Researcher: How does a small helical protein grip a surface of strands and loops where aromatic rings lie among charged side chains? That is the problem posed by our target, a bacterial DUF6998 domain-containing protein.

Its sequence is: MITADRIQQLYDKYLELIRLEIVEFGVKPTEVRHLIGRLGEFHCALQVGGTLAHLANQHGFDVICRNGRRISVKTTAQATGFVPIGKATIDKVDDLMIIQYRDGALSTVYFGPIGPAAAAARYYDHVGKYELDISKARRLAPIATPVQV

The starting minibinder, 74 residues long, is: QSVKEQVQEALEEAYRRIAALFAANGDEGDYDEETVRAFRSVNRIFDAYEAGEARLDRRLLRQIRRILRRHFGQ

Predicted complex (target, then binder):
Amino acid sequence: MITADRIQQLYDKYLELIRLEIVEFGVKPTEVRHLIGRLGEFHCALQVGGTLAHLANQHGFDVICRNGRRISVKTTAQATGFVPIGKATIDKVDDLMIIQYRDGALSTVYFGPIGPAAAAARYYDHVGKYELDISKARRLAPIATPVQV
Amino acid sequence: QSVKEQVQEALEEAYRRIAALFAANGDEGDYDEETVRAFRSVNRIFDAYEAGEARLDRRLLRQIRRILRRHFGQ
């Protein structure tokens, strides 16, 4: 069984690698997006006391809570910009966590139900995605219904 | 062609251009701050227009056209 300690260990190794790539080797965050995305998933699992969906053989979301809530995790390295929410994702998940990687650290921008987040985003129908402004997500966070984990 | 119709056409063009940029960038949407400000400005106009709160006049048309020229058309 994969424990929180093992997830924490993986988080620490990914963070160290990401910092090394960006700070010392001059790699752009977009070139290590997969590492940053995985780091965000570990962060979410640790924060909610859940597990990675893949380890539970579940698909369509990133983290599952002990109470069964399904979380989609979106991690960005940008201070400003937009986070895509696939229309198909909305039916598969309960909650959204938007995480920002800046200055070698993660912080949570939004953690709440996915419905209100999608409602705050503009839908672009020919790409099948909602595009949520990070600033708008940050403003929504204090008024979003707290997620019970 | 009325000013109202010209505003509607300009908004449709702005929507298509923004959507194309999101499609081209996918999940890698690494936009500079000027582009993000342009997207925000157009989205505010879209929201007002869809709510029936936008005054569809020559000033708004010039604003939309300026955004298109600066960020999408030149």
């Amino acid at each position: 069984m994969i424990t929180a300690d093992r997830i924490q260990q993986l988080y620490d190794k990914y963070l160290e690698l990401i910092r090394l790539e960006i700070v010392e080797f001059g790699v752009k965050p977009t070139e290590v997006r997969h590492l940053i995305g995985r780091l965000g998933e570990f962060h979410c699992a640790l924060q909610v006391g859940g597990t990675l969906a893949h380890l539970a053989n579940q698909h369509g979301f990133d983290v599952i809570c002990r109470n069964g809530r399904r979380i989609s995790v979106k991690t960005t390295a940008q201070a400003t910009g937009f986070v895509p929410i696939g229309k198909a994702t909305i039916d598969k998940v309960d909650d959204l966590m938007i995480i920002q990687y800046r200055d070698g650290a993660l912080s949570t921008v939004y953690f709440g139900p996915i419905g209100p987040a999608a409602a705050a985003a503009r839908y672009y129908d020919h790409v099948g995605k909602y595009e949520l402004d990070i600033s708008k997500a940050r403003r929504l966070a204090p008024i979003a219904t707290p997620v019970q984990v | 062609q009325s000013v109202k119709e010209q505003v509607q056409e300009a908004l449709e063009e702005a929507y298509r251009r923004i959507a194309a940029l999101f499609a081209a960038n996918g999940d890698e949407g690494d936009y500079d701050e000027e582009t993000v400000r342009a997207f925000r400005s157009v989205n505010r106009i879209f929201d007002a227009y869809e709510a029936g709160e936008a005054r569809l006049d020559r000033r708004l048309l010039r604003q939309i056209r300026r955004i298109l020229r600066r960020h999408f058309g030149q």

Modeller: It has to cover the rings while leaving the charges paired or in water. The structures and binding effects here, however plausible, are computed rather than measured. Each trial alters the best design so far and is compared with it.

Researcher: Binder Y31, in a loop, hydrogen-bonds through its backbone to target Q78. Rate Y31→F as positive, negative or null for affinity.

Modeller: Positive, by prediction, so F31 is carried forward. The backbone bond remains. Elsewhere, binder Y15 gains a hydrogen bond to the backbone of target Y123, while binder A23 eases away from target V127. The local contacts don't explain why removing the hydroxyl helps.

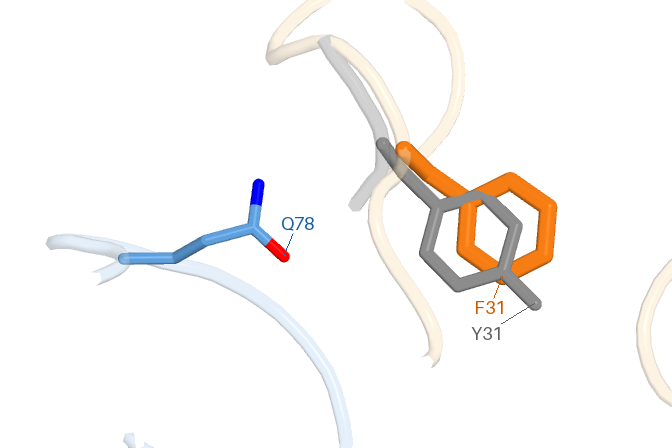
Y31→F beside target Q78, with the old side chain gray, the new one orange and target residues blue. Throughout, dashed lines are the polar contacts of just the one model drawn; the text counts only contacts that most of the models share.

Researcher: Binder I18, in the first helix, rests against target Y124. What happens to affinity with I18→L?

Modeller: Predicted affinity falls sharply, and I18 stays. No reliable bound arrangement emerges. Leucine is the same size but branches differently, so the packing probably depends on shape.

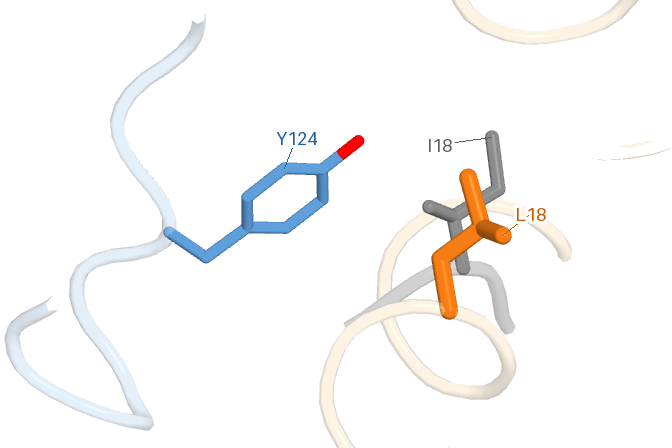
I18→L beside target Y124.

Researcher: Binder A19, next along that helix, also lies against target Y124. Is A19→V worth pursuing?

Modeller: No, it is predicted to bind worse. Valine contacts both Y124 and H126 of the target, but its added bulk may keep the helix from settling: binder Y15 loses its hydrogen bond to target Y123, and binder N43 its bond to target R122.

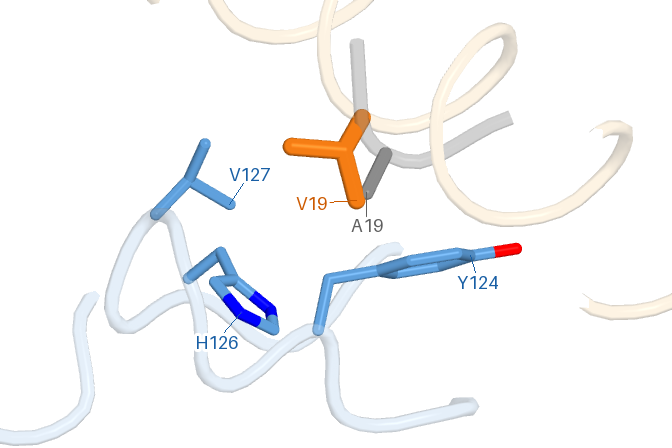
A19→V with target Y124, H126 and V127.

Researcher: Does F31→E, at the binder loop position whose backbone bonds to target Q78, cost us anything?

Modeller: Yes, much of the predicted binding is lost, and the binder's placement becomes uncertain. Glutamate could offer the same backbone bond, which suggests that the ring matters, perhaps by supporting the loop's shape.

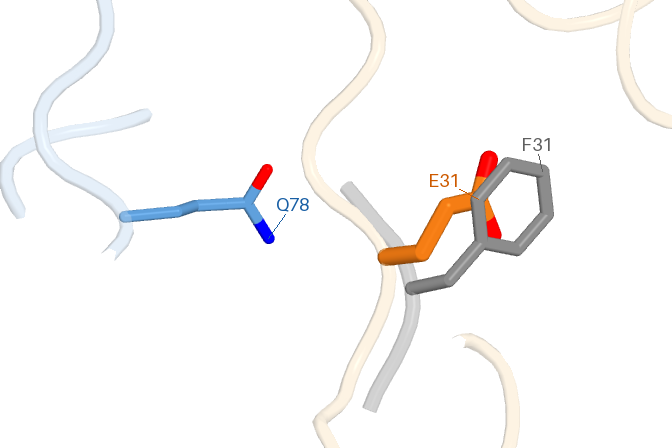
F31→E beside target Q78.

Researcher: Binder D27, in the loop, forms a salt bridge with target K129, and binder E33, in the second helix, grazes target T80. How do you rate D27→V with E33→K?

Modeller: Strongly negative in the prediction, with no dependable complex. Valine cannot pair with lysine, which is a plausible cause, but the charge reversal at position 33 could also contribute.

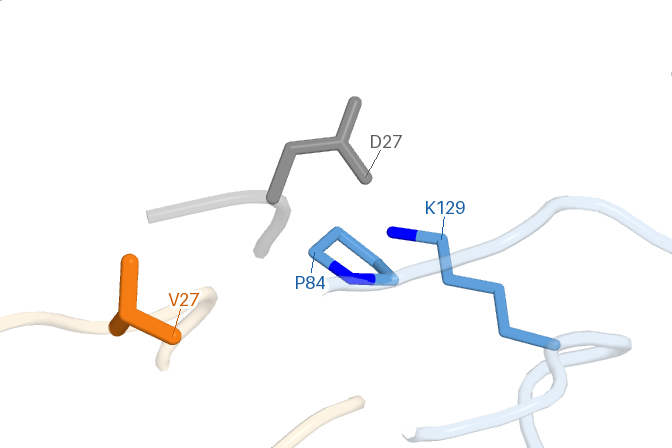
D27→V, overlaid on the earlier design's pose, with target P84 and K129.

Researcher: Binder loop residue D30 lies against target T30 and Q78 and forms a salt bridge with target R33. What happens when D30→S is combined with E33→N, at the binder position near target T80?

Modeller: Modelled affinity falls, so neither is kept. Binder N33 hydrogen-bonds to T80, but S30 only brushes Q78. The new bond may not repay the lost packing and salt bridge, though the two effects can't be separated.

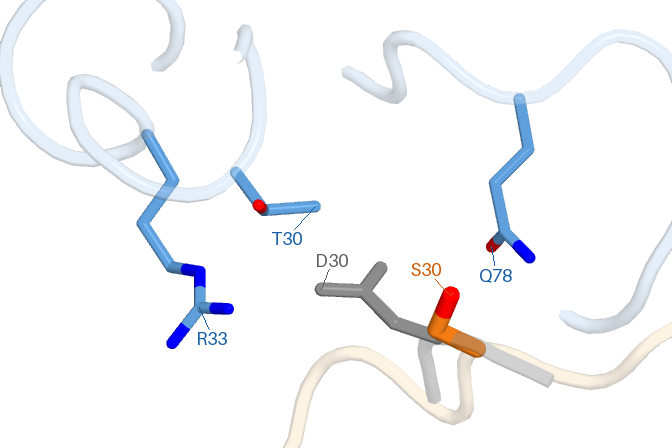
D30→S with target T30, R33 and Q78.

Researcher: Binder E28, also in the loop, leans on target R33 and pairs with its charge. Is E28→K worth pursuing?

Modeller: Not for binding, which is predicted to be about the same, so E28 stays. Lysine gives up the salt bridge but still lies against R33. That charge pair apparently adds little, perhaps because water competes for it.

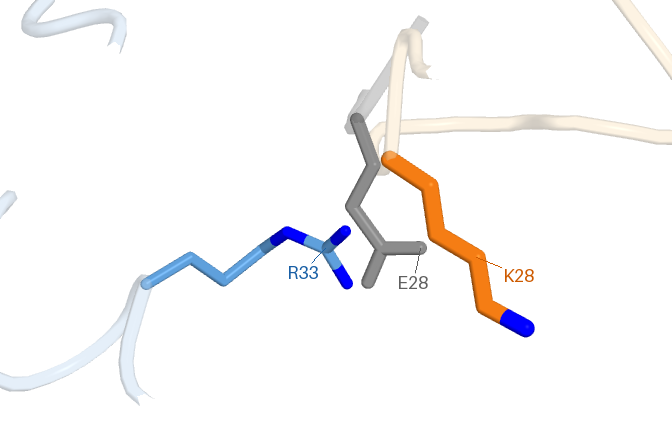
E28→K beside target R33.

Researcher: In the first helix, binder Y15 contacts target Y124 and hydrogen-bonds to the Y123 and D125 backbones and the D125 side chain. Binder A23 just reaches target V127. Does Y15→W with A23→S cost us anything?

Modeller: Yes, a large loss is predicted. W15 still meets Y124 but makes none of those hydrogen bonds, while S23 remains at the edge of V127. The missing bonds are the likelier cause, although neither substitution is tested alone.

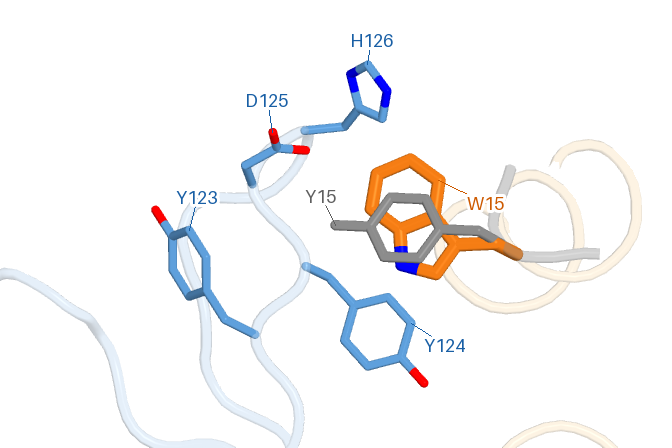
Y15→W with target Y123, Y124, D125 and H126.

Researcher: Binder G29, in the loop, skims target Q78, and binder F39, in the second helix, presses on target F82. Rate G29→K with F39→W.

Modeller: Strongly negative, as modelled, with no convincing docked structure. Tryptophan may be too large beside F82, or the loop may need glycine's flexibility. This trial can't distinguish the two.

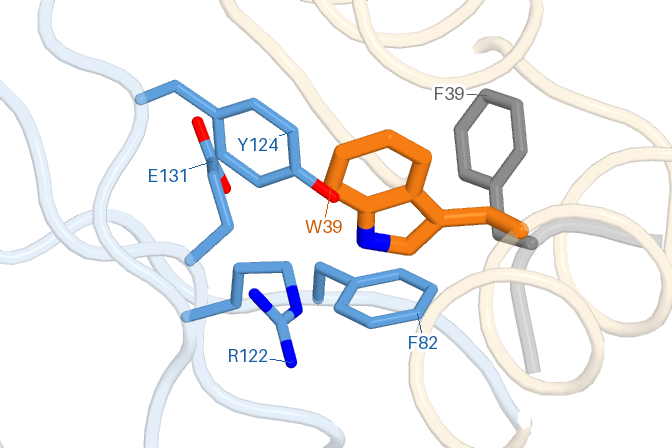
F39→W, overlaid on the earlier design's pose, with target F82, R122, Y124 and E131.

Researcher: What happens to affinity with A19→Y, where the binder's methyl group meets target Y124?

Modeller: It is expected to fall steeply, and no trustworthy binding mode appears. Together with the valine result, this suggests there is too little room for a larger side chain.

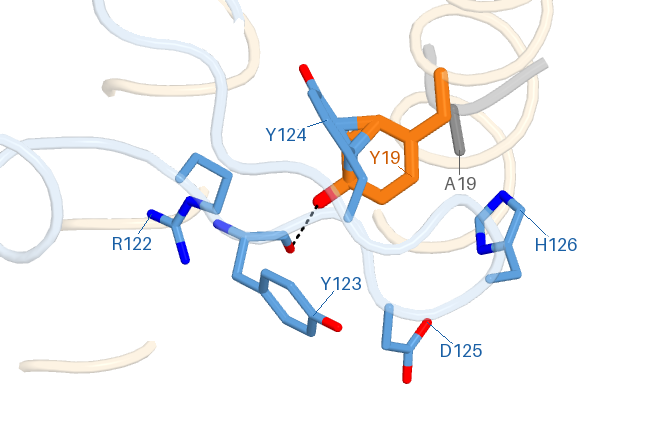
A19→Y with target R122 through H126.

Researcher: Is A19→G, which removes that methyl group from beside target Y124, worth pursuing?

Modeller: Yes, it is predicted to bind better, and G19 joins F31 in the best design so far. Glycine only brushes target Y124, H126 and V127, while binder A23 regains its packing against V127. Glycine usually destabilizes a helix, but a closer approach may outweigh that here.

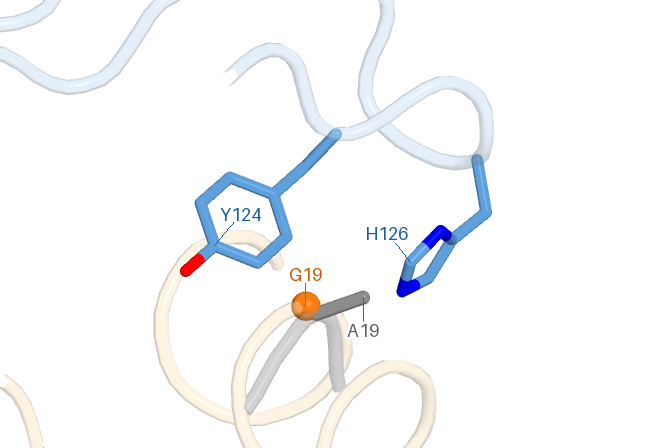
A19→G with target Y124 and H126.

Researcher: Binder G29 lightly touches target Q78, and binder F31 bonds to it through the backbone. Does G29→D with F31→E cost us anything?

Modeller: Yes, computed binding drops heavily, leaving no well-defined complex. F31→E does similar damage alone and may account for this, so we learn little about G29→D.

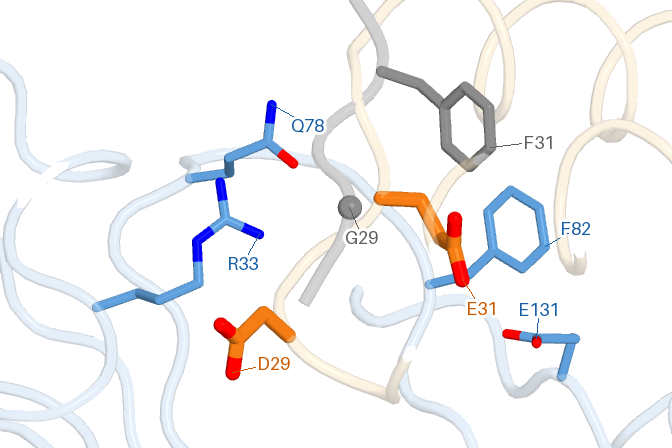
G29→D and F31→E, overlaid on the earlier design's pose, with target R33, Q78, F82 and E131.

Researcher: Binder G19 makes only glancing contact with target Y124, H126 and V127. How do you rate G19→L?

Modeller: Strongly negative for predicted affinity. The binder can't be placed with confidence, which again fits the idea that bulk here holds the first helix off the target.

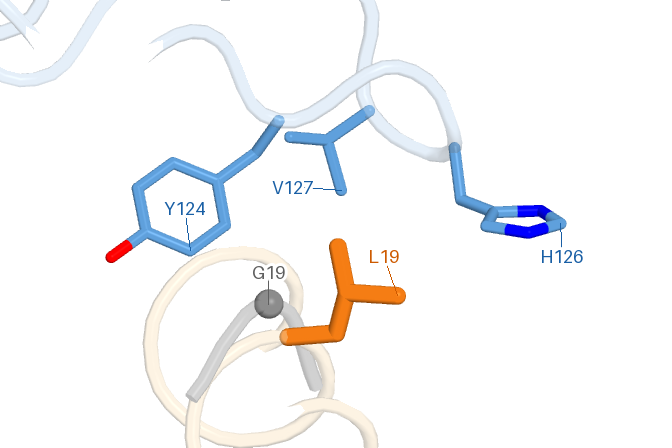
G19→L with target Y124, H126 and V127.

Researcher: Binder L11, in the first helix, has no lasting target contact, while binder F39 sits against target F82. What happens with L11→I and F39→M together?

Modeller: Predicted affinity rises, and both are carried forward. M39 still rests on F82, though binder R40 loses its packing against target D133. Flexible methionine may fit better, or isoleucine may adjust the binder's own packing. Neither can be credited alone.

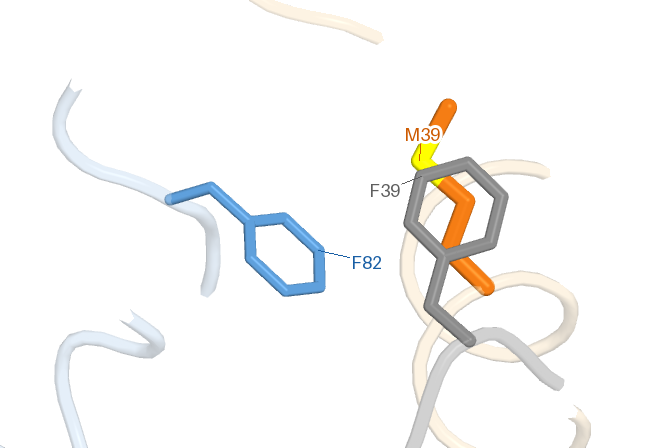
F39→M beside target F82.

Researcher: Binder Q63, in the third helix, makes no consistent contact with the target. Is Q63→A worth pursuing?

Modeller: Not for binding; the prediction is essentially unchanged, and Q63 stays. Alanine doesn't engage the target either, as would suit a position away from the interface.

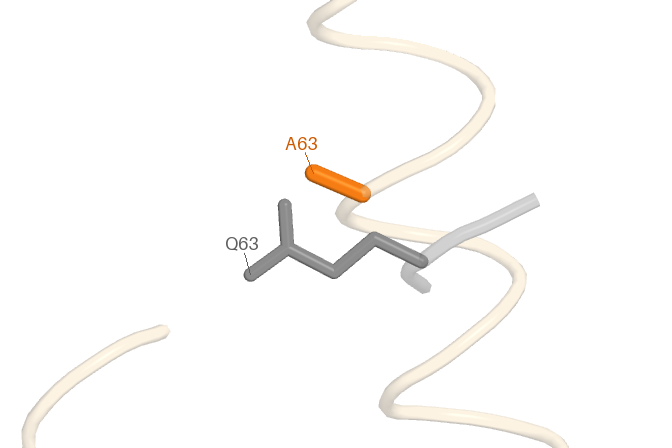
Q63→A, with no target residue near enough to draw.

Researcher: Binder N43, in the second helix, hydrogen-bonds to target R122. Does N43→Y cost us anything?

Modeller: Yes, a great deal of predicted binding. Yet tyrosine contacts target F82, R122, Y124 and E131, hydrogen-bonding to Y124 and E131. Binder Y15, F22 and D27 also gain contacts with target R122, P84 and K74, respectively. However, Y15 loses its bonds to the target's Y123 and D125 backbones and its packing on H126. The larger residue may shift the binder enough to loosen that anchor.

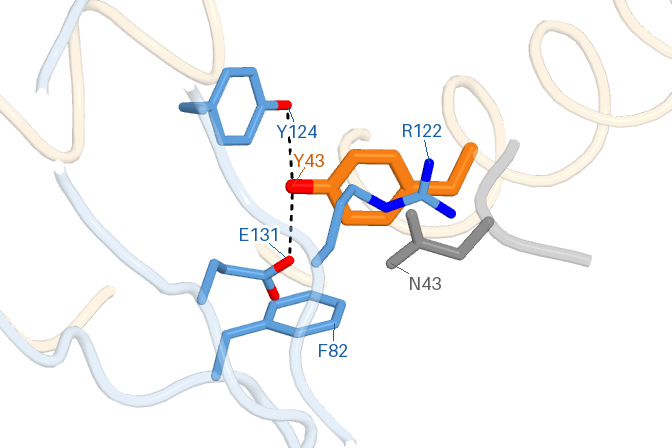
N43→Y with target F82, R122, Y124 and E131.

Researcher: Binder F22, in the first helix, nestles against target F82, Y124 and E131, and binder G19 skims target Y124, H126 and V127. Rate G19→I with F22→H.

Modeller: Strongly negative, by prediction, so neither is kept. H22 retains the same neighbours, I19 presses on Y124 and H126, and binder N43 gains a hydrogen bond to Y124. Binder Y15 again loses its bonds to the target backbone and its H126 contact. Crowding at position 19 would fit the earlier trials, though the more polar histidine may share the blame.

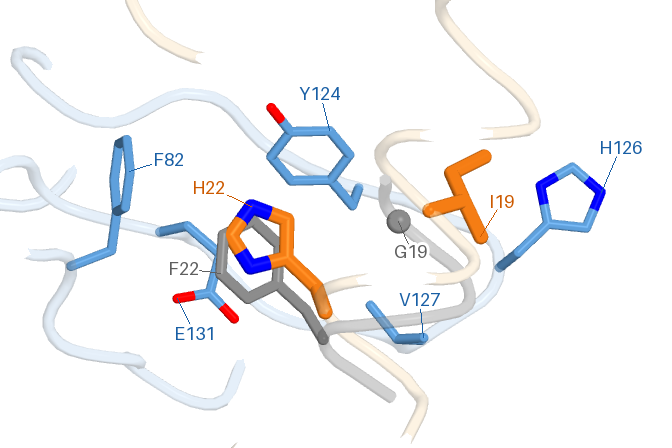
G19→I and F22→H with target F82, Y124, H126, V127 and E131.

Researcher: Which design comes out best overall?

Modeller: The one carrying L11→I, A19→G, Y31→F and F39→M. Its interface is confidently modelled, and it is predicted to bind far better than the starting design.

Its sequence is: QSVKEQVQEAIEEAYRRIGALFAANGDEGDFDEETVRAMRSVNRIFDAYEAGEARLDRRLLRQIRRILRRHFGQ

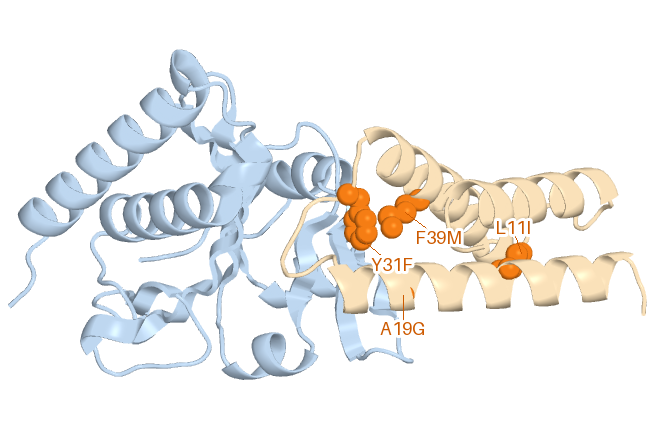
The final complex, with the target pale blue, the binder pale orange and side chains that differ from the start as orange spheres.

Researcher: So what does this target want from a binder?

Modeller: The predictions favor a close hydrophobic fit over target Y124 and F82, supplied by binder I18, F22 and M39, the last tested only alongside I11. They favor tyrosine at binder position 15, hydrogen-bonded to the target backbone, with glycine at 19 and phenylalanine at 31.

Polar partners surround that core. Binder D27 pairs with target K129, binder R40 with target D133 and S135, and binder N43, D47 and E50 with target R122, although R40, D47 and E50 are never varied. Binder positions 28 and 63 tolerate the substitutions tried.

The predictions argue against bulk at 19, leucine at 18, glutamate at 31 and tyrosine at 43, and against extra contacts that come at the expense of binder Y15's hold on the target backbone.